# Nanobody substitutions against a DUF1499 protein

The target is a DUF1499 domain-containing protein from Endozoicomonas montiporae.

Target sequence: MYFQSARSDKPFSHWLRLLSFTGLIFFTSHSIGQPSAKEQALLSCPDKPNCVSSLFTTGQHAINPLNLQGQSTVAIRTRLLNWLHKQPGATVVEEDKTVLKAEFRSRVFGFIDDLILIIEPDGRVDVSSASRTGYYDFGVNRKRVEALRASLHTTTDQ

Starting nanobody, numbered sequentially along the chain: QVQLVESGGGSVQAGGSLRLSCAASGVISRIDHLGWFRQAPGKQREFVAAINVKTGSTYYADSVKGRFTITRDNAKNTMYLQMDSLKPEDTAVYYCNAFFLLTPNEYEQYWGQGTQVTVSS

Modelled complex:
Amino acid sequence: MYFQSARSDKPFSHWLRLLSFTGLIFFTSHSIGQPSAKEQALLSCPDKPNCVSSLFTTGQHAINPLNLQGQSTVAIRTRLLNWLHKQPGATVVEEDKTVLKAEFRSRVFGFIDDLILIIEPDGRVDVSSASRTGYYDFGVNRKRVEALRASLHTTTDQ
Amino acid sequence: QVQLVESGGGSVQAGGSLRLSCAASGVISRIDHLGWFRQAPGKQREFVAAINVKTGSTYYADSVKGRFTITRDNAKNTMYLQMDSLKPEDTAVYYCNAFFLLTPNEYEQYWGQGTQVTVSS
């Protein structure tokens, strides 16, 4: 379904031709390159300083996605699983072709942290890391994601 | 090995103020966070406040926001908790905490011996 083409530089008289399309307009212009509603729910954060997510670009929850452009989904998935299997206290609890979920047992008052990784077709990996309980995570969730990022940069494509 | 020594506890009336201190010594260069926890009789130890040593960012439990202020003196390796507008429910033993994150899933914590804070109504 095309939506208005957004060629806004045209004179106003050209805009009159748009009157023939007056049906219910859903704002679908945000779907390209954006996570689905299901993926957004997986990547959400509670309003506590114990969650980071690539769904956010600013604020206390913000963290950059992983960028593995140029690698296939299978290759990315394999690299992520290899890293997870080396992490003390980590258990992979769900995996499919594009979504990985792992539990990490934190030693800070019994935190169980959930890591969610969503592999996008362009090699972006959306991520969240969040504690299930407690209030402040001492930065553990952010540092976990950054450790994964660093491992993907240092393990060179061999 | 890290040693943490608290001081400044005591008894005050509701509405009063206290300032707790925590002096850190030993191998302290790798401390990631310094913080305060408290434990009231018959209750679990609970988070009060923390400061990230590198960034200076501070975090507070909701029950103390706006009343308590955590600060750090880098030169003296001492952390402070200014407690204002104290309430009887703030009565607890307060523990200084040092948190070391070794890897994403490996950490060490060190605790002081605790200092009693008693707030009478």
């Amino acid at each position: 379904m095309y939506f208005q083409s957004a060629r806004s530089d045209k004179p106003f008289s050209h805009w009159l031709r748009l009157l023939s399309f007056t049906g219910l307009i859903f704002f679908t212009s945000h779907s390209i390159g954006q996570p689905s509603a299901k993926e957004q729910a997986l990547l959400s954060c509670p309003d506590k300083p114990n969650c980071v997510s690539s769904l956010f670009t600013t604020g206390q929850h913000a963290i950059n996605p992983l960028n593995l452009q140029g690698q296939s989904t299978v290759a990315i998935r394999t690299r992520l699983l290899n890293w997870l299997h080396k992490q003390p206290g980590a258990t992979v609890v769900e995996e499919d072709k594009t979504v990985l979920k792992a539990e990490f047992r934190s030693r800070v008052f019994g935190f169980i942290d959930d890591l969610i990784l969503i592999i996008e077709p362009d090699g972006r990996v959306d991520v969240s890391s969040a504690s299930r309980t407690g209030y402040y995570d001492f930065g553990v969730n952010r540092k976990r994601v950054e450790a994964l990022r660093a491992s993907l940069h240092t393990t060179t494509d061999q | 090995q890290v040693q943490l020594v608290e001081s400044g506890g005591g008894s005050v009336q509701a509405g009063g103020s206290l300032r707790l201190s925590c002096a850190a010594s030993g191998v302290i260069s790798r401390i990631d966070h310094l913080g305060w926890f408290r434990q009231a009789p018959g209750k679990q130890r609970e988070f009060v406040a923390a400061i990230n040593v590198k960034t200076g960012s501070t975090y507070y439990a909701d029950s103390v926001k706006g009343r308590f202020t955590i600060t750090r003196d880098n030169a003296k390796n001492t952390m402070y908790l200014q407690m204002d507008s104290l309430k009887p429910e703030d009565t607890a033993v307060y523990y200084c905490n040092a948190f070391f994150l070794l890897t994403p899933n490996e950490y060490e914590q060190y605790w002081g011996q605790g200092t009693q804070v008693t707030v009478s109504s």

All structures and changes in binding described here come from computation, and none has been measured.

## Step 1: Q109H

Q: What does histidine do at binder position 109, in CDR3?

A: Q109H is predicted to stabilize the complex. The glutamine has no lasting contact with the target, whereas the histidine rests against target F138, probably because a flat ring suits an aromatic neighbor. This variant becomes the incumbent, the best design so far, on which further substitutions are made.

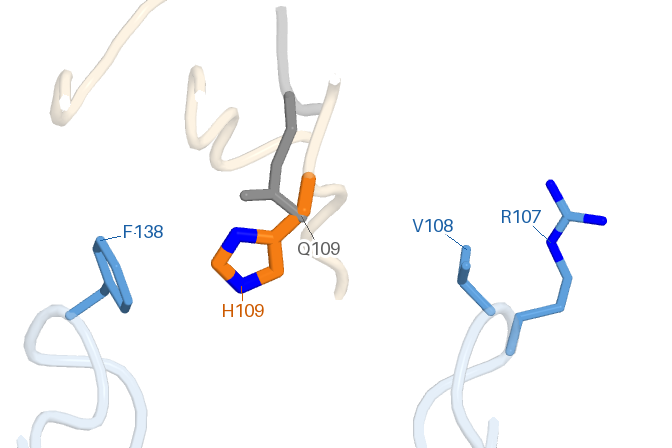
Q109H near target R107, V108 and F138, with the old side chain gray, the new one orange and target residues blue. These views use one predicted model apiece and draw its polar contacts as dashes; only those that persist from model to model count as bonds in the text.

## Step 2: N105Y

Q: How does tyrosine compare with asparagine at CDR3 position 105?

A: N105Y ranks about level with the incumbent and is not kept. The asparagine touches target W83 and hydrogen-bonds to target Q87. The tyrosine keeps the first contact but trades the bond for packing against target A147, apparently an even exchange.

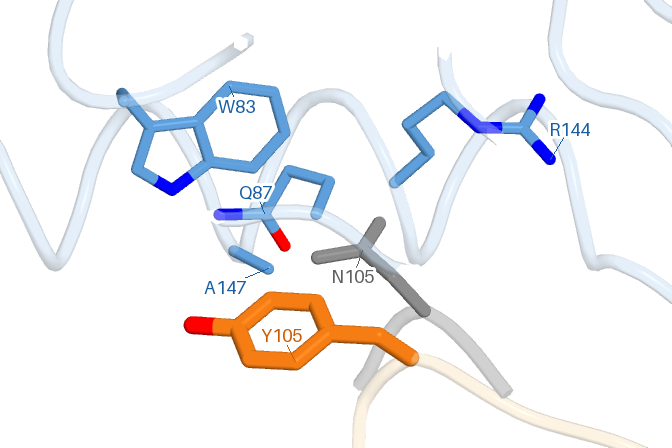
N105Y with target W83, Q87, R144 and A147.

## Step 3: D32P

Q: What happens when proline replaces the aspartate in CDR1?

A: D32P ranks worse, so the incumbent stays. Binder D32 forms a salt bridge with target K143, while proline finds no regular partner. A new contact between binder H109 and target F109 does not compensate. The cost may lie in the lost charge pair or in proline's restriction of the loop backbone.

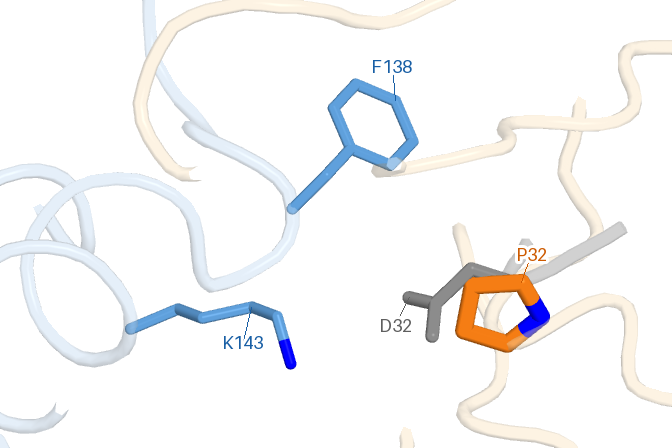
D32P with target F138 and K143.

## Step 4: D32Y, N97G, H109Y

Q: How do a tyrosine in CDR1 and a glycine and tyrosine in CDR3 fare together?

A: D32Y, N97G and H109Y come out behind in the prediction and are dropped. Binder Y32 lies against target K143 but cannot form the salt bridge. Binder G97 gives up a faint contact with target F138, and binder Y109 sits against target F109 instead of F138. Any of these changes could contribute.

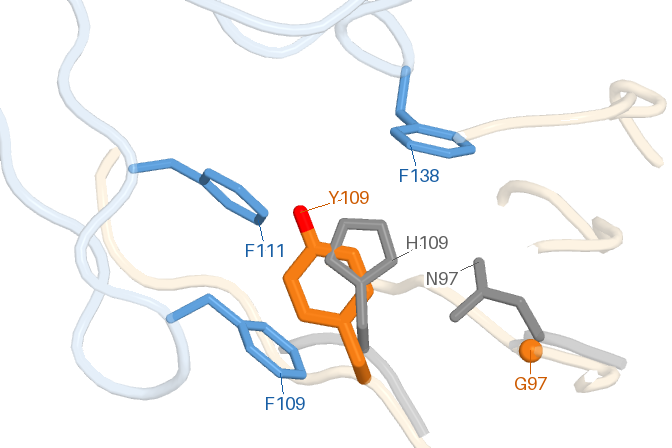
H109Y and N97G with target F109, F111 and F138.

## Step 5: H33V

Q: What is the effect of valine at CDR1 position 33?

A: H33V is predicted to destabilize the complex and is rejected. The histidine hydrogen-bonds to target Y136 and nestles against both Y136 and F138; valine reaches only F138. Binder D62 also loses its hydrogen bond to target Y135, and new contacts with target P49 and P88 do not make up the difference. A ring that can hydrogen-bond seems well matched to this spot.

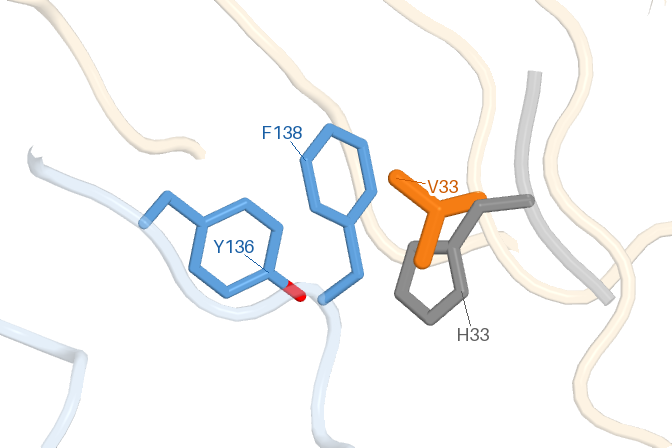
H33V with target Y136 and F138.

## Step 6: D32N, Y59L, H109R

Q: What follows from one substitution in each CDR?

A: With D32N, Y59L and H109R, the design ranks far worse and is discarded. The substitutions remove the binder's charge opposite target K143 and the rings that meet target Y136 and F138. The variant has no reliable predicted placement, so its contacts cannot show which loss matters most.

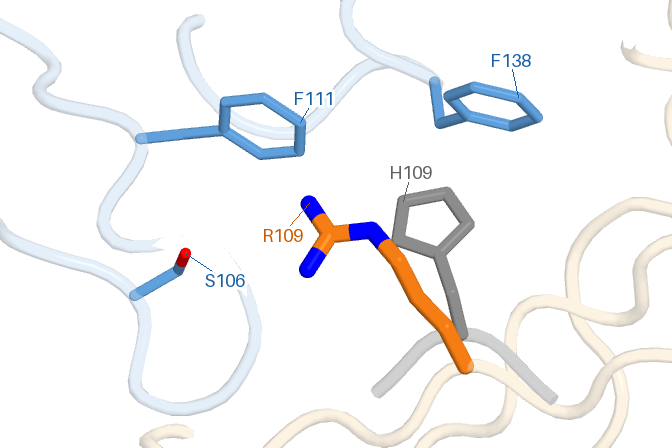
H109R, laid onto the incumbent's pose, with target S106, F111 and F138.

## Step 7: A50Q

Q: How does glutamine perform at CDR2 position 50?

A: A50Q comes out far behind in the prediction, leaving the incumbent in place. The alanine's methyl group sits against target Y136 and F138, whereas the glutamine variant cannot be docked with confidence. A longer, polar side chain probably has too little room beside these rings.

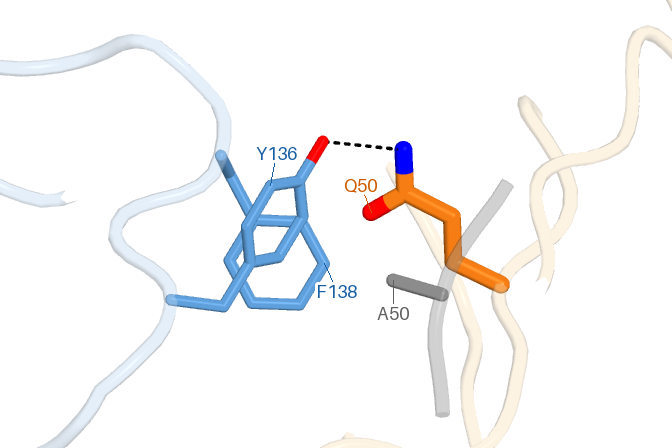
A50Q with target Y136 and F138.

## Step 8: A50H, E106Y

Q: What about histidine at binder position 50, paired with tyrosine in CDR3?

A: A50H with E106Y ranks far worse and is set aside. In the incumbent, binder A50 meets target Y136 and F138, and binder E106 touches target P88. The variant's binding mode is uncertain. Crowding at position 50 would agree with step 7, although E106Y may share the blame.

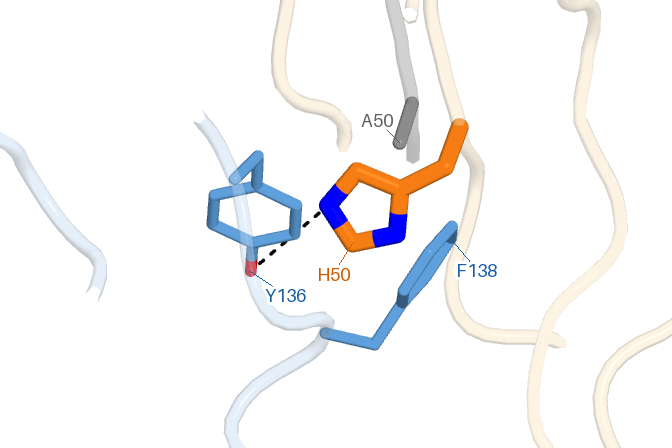
A50H with target Y136 and F138.

## Step 9: V53L, F100T, L101M

Q: How does the design respond to leucine in CDR2 with threonine and methionine in CDR3?

A: V53L, F100T and L101M together are predicted to stabilize the complex, and all pass into the new incumbent. Binder positions 53 and 100 make no persistent target contact before or after. Binder L101 touches target K143, while M101 also reaches V140 in the same helix. Methionine's flexible, nonpolar chain may fit this surface well, but its effect is not isolated. The salt bridge from binder D32 to target K143 disappears, so a better rank is possible without it.

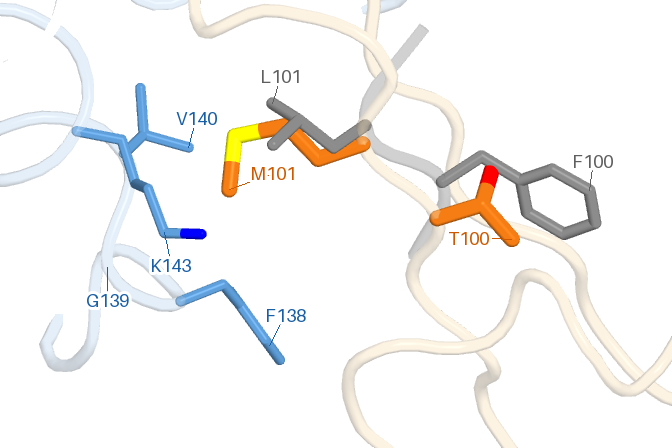
L101M and F100T with target F138, G139, V140 and K143.

## Step 10: S57N

Q: What does asparagine do at CDR2 position 57?

A: S57N leaves the ranking essentially unchanged and is not adopted. Neither side chain engages the target consistently, which may explain the indifference. Nearby, binder Y59 gains a hydrogen bond to target Y136 without an evident benefit.

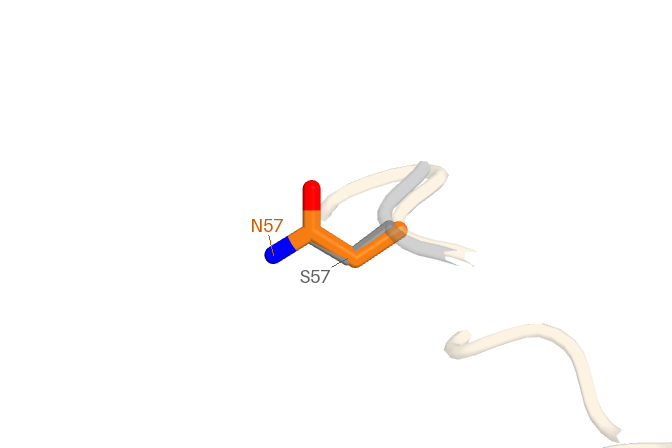
S57N, with no target residue close enough to be drawn.

## Step 11: N105Y, E106D

Q: How does tyrosine at binder position 105 fare with aspartate next to it?

A: N105Y and E106D come out ahead in the prediction, and the incumbent takes both. Binder N105 touches target F104 at this stage, whereas Y105 spreads across target P88, G89, R105, S106 and R107, and its backbone hydrogen-bonds to that of R107. Binder E106 has no regular partner, but the shorter D106 lies against target R107 and forms a salt bridge with it. Binder Y107 also gains target F109, while binder F99 loses target V140.

N105Y alone is neutral in step 2, so its value may depend on the aspartate or on the substitutions from step 9.

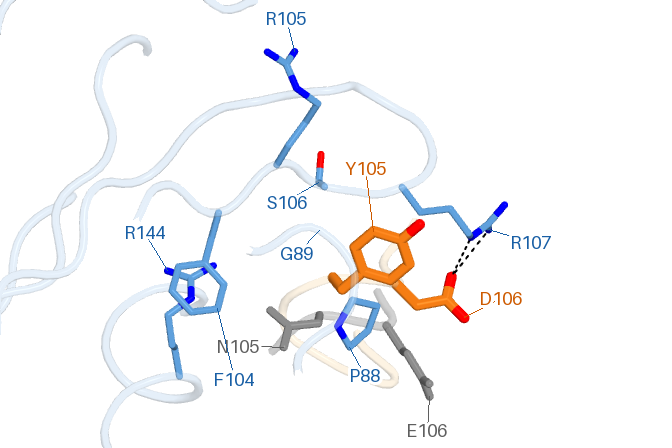
N105Y and E106D with target P88, G89, F104, R105, S106, R107 and R144.

## Step 12: M101L, Y107N, H109F

Q: What results from leucine, asparagine and phenylalanine along CDR3?

A: M101L, Y107N and H109F rank worse and are not retained. Binder L101 still meets target V140 and K143, adding a backbone hydrogen bond to K143. The phenylalanine likewise keeps the histidine's contacts with target F109 and F138.

The clearest loss is at binder Y107, which hydrogen-bonds to target S106 and fits among target F109, F111 and V140. Asparagine only grazes target S106, V108 and V140. Losing the ring is a plausible cause, though it is not tested alone.

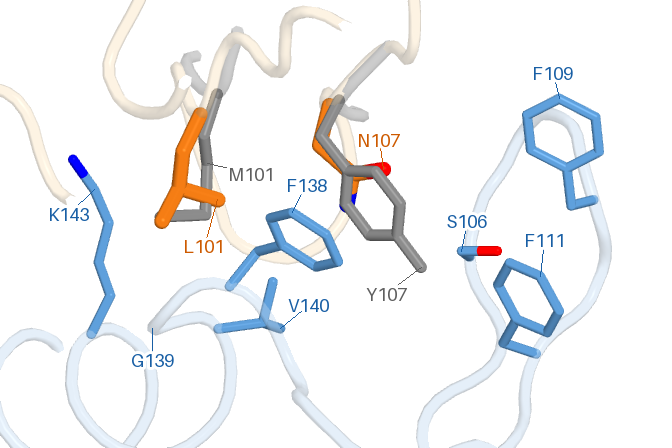
M101L and Y107N with target S106, F109, F111, V140 and K143.

## Step 13: H33F, A50V, Y107V

Q: How do nonpolar replacements across the CDRs affect the design?

A: H33F, A50V and Y107V are predicted to destabilize the complex greatly, and the incumbent stands. No trustworthy arrangement emerges. Chemically, binder F33 cannot make histidine's hydrogen bond to target Y136, binder V50 adds bulk beside that same ring, and binder V107 lacks tyrosine's reach and hydroxyl. Their effects cannot be separated.

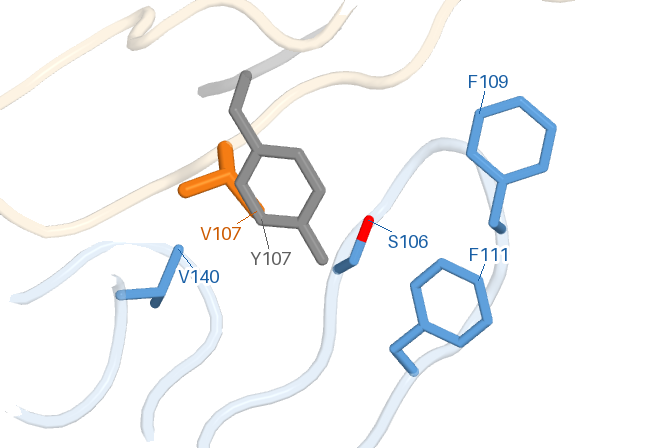
Y107V with target S106, F109, F111 and V140.

## Step 14: P104Q

Q: What changes when glutamine replaces the proline in CDR3?

A: P104Q comes out behind in the prediction and is dropped. Glutamine keeps proline's contacts with target K143 and R144, adds target A147 and hydrogen-bonds to target Q87. However, binder Y105 turns toward Q87 too, losing target G89, S106 and its backbone bond with target R107. Proline's rigidity probably holds its neighbor in place, which seems to matter more than the added contacts.

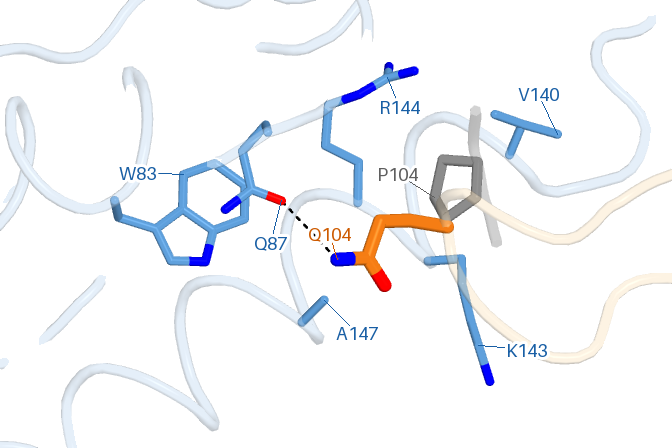
P104Q with target W83, Q87, K143, R144 and A147.

## Step 15: F99R, D106P, Y107K

Q: What is the effect of two basic residues and a proline in CDR3?

A: F99R, D106P and Y107K rank far worse and are rejected. The prediction does not settle on a position for this binder. Positive charges replace the rings that meet target F138, F109 and F111, and the acidic partner of target R107 is gone. Both poor nonpolar packing and charge repulsion are possible causes.

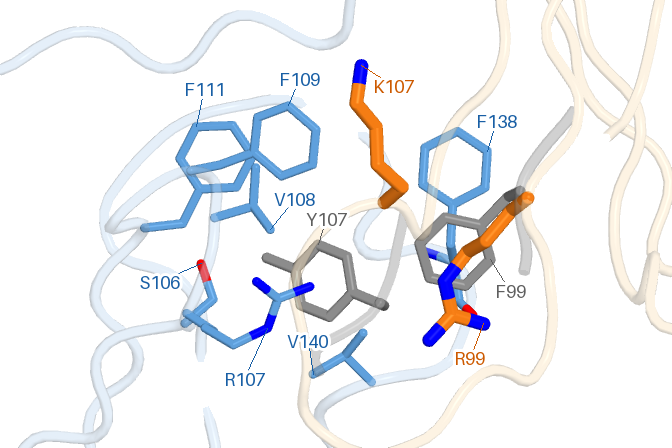
Y107K and F99R, laid onto the incumbent's pose, with target R107, F109, F111, F138 and V140.

## Step 16: F99Y, D106G, H109Q

Q: How do tyrosine, glycine and a return to glutamine work together in CDR3?

A: F99Y, D106G and H109Q fall far behind in the prediction, so none is kept. The modelled complex is too uncertain to reveal new contacts. Binder Y99 brings a hydroxyl to a position facing target F138, glycine removes the side chain paired with target R107, and H109Q undoes the favorable substitution of step 1. No single one can be blamed.

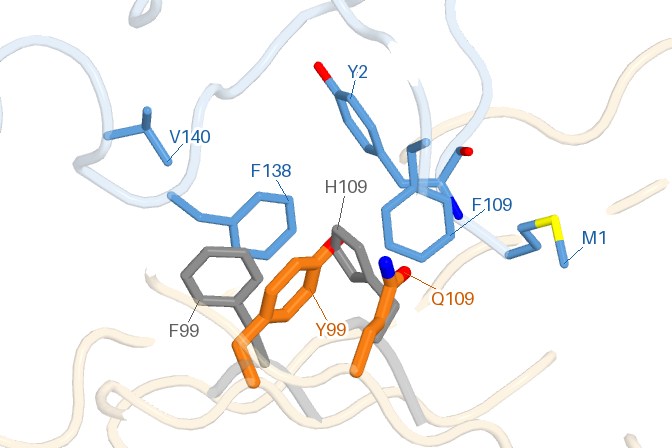
F99Y and H109Q, laid onto the incumbent's pose, with target F109, F138 and V140.

## Step 17: N97D, Y107E

Q: What do two acidic substitutions in CDR3 do?

A: N97D with Y107E is predicted to destabilize the complex severely and is discarded. Binder N97 only brushes target F138, while binder Y107 is closely surrounded by target S106, F109, F111 and V140. The variant lacks a dependable docking geometry, but a charge in that largely nonpolar site is likely costly.

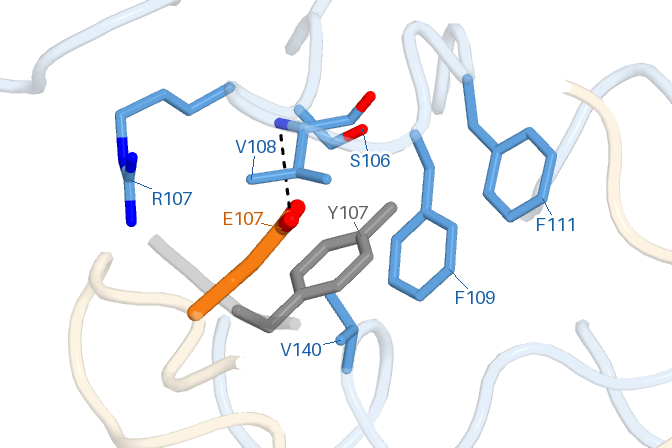
Y107E with target S106, R107, F109, F111 and V140.

## Step 18: H33G, L102R

Q: How does glycine in CDR1 combine with arginine in CDR3?

A: H33G and L102R rank far worse, and the incumbent remains. Where this variant would sit is unclear. Binder L102 has no stable target contact to lose, whereas glycine removes the histidine that engages target Y136 and F138. That loss fits step 5, although the arginine could also contribute.

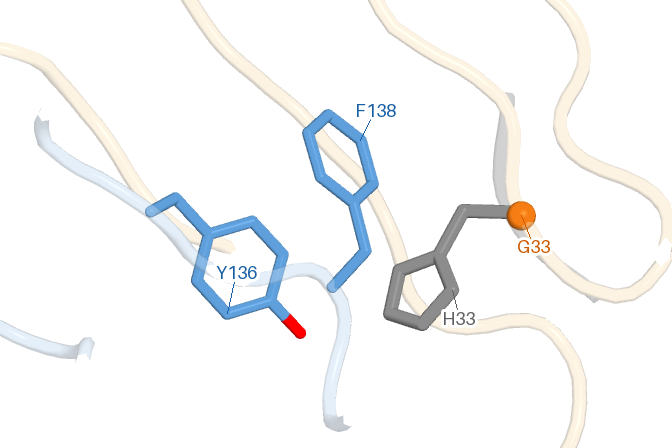
H33G, laid onto the incumbent's pose, with target Y136 and F138.

## The resulting design

The best design is the incumbent from step 11, carrying V53L, F100T, L101M, N105Y, E106D and Q109H. It ranks far better than the start, and its interface is predicted with confidence.

Final sequence: QVQLVESGGGSVQAGGSLRLSCAASGVISRIDHLGWFRQAPGKQREFVAAINLKTGSTYYADSVKGRFTITRDNAKNTMYLQMDSLKPEDTAVYYCNAFTMLTPYDYEHYWGQGTQVTVSS

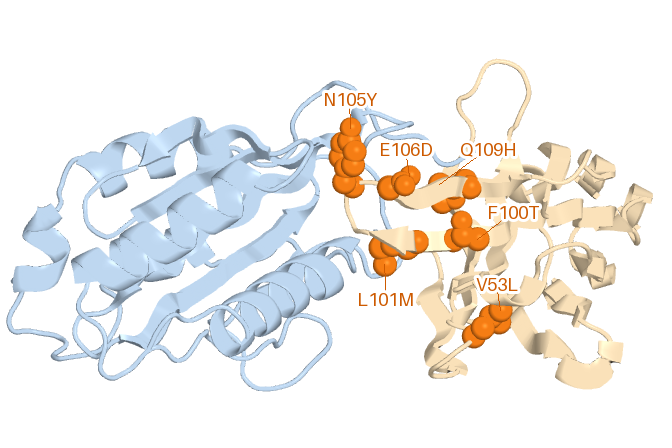
The whole final complex, with the target pale blue, the binder pale orange and side chains that differ from the start as orange spheres.

## What the predictions favor

The predictions favor enclosing the target's aromatic loop residues Y135, Y136 and F138. On the binder, this means hydrogen-bonding H33, small A50, and rings at F37, F47, Y59, F99 and H109. Framework D62 and the backbone of Y60 hydrogen-bond to target Y135. Several of these binder positions are never varied, so their support comes from contacts alone.

In CDR3, the favored design sets flexible M101 and rigid P104 against the target helix bearing V140, K143 and R144. Binder Y105 lies along target R105 to R107, and acidic binder D106 and E108 pair with target R107. Binder Y107 offers a hydroxyl to target S106 and a ring to target F109, F111 and V140.

The clearest things to avoid are enlarging binder A50, removing the H33 ring and replacing P104 with a flexible residue. Proline at binder position 32 is also disfavored. Every variant that gives up binder Y107 or D106 ranks worse, though always with other substitutions present, so the prudent choice is to keep both and to keep charges out of the target's aromatic patches.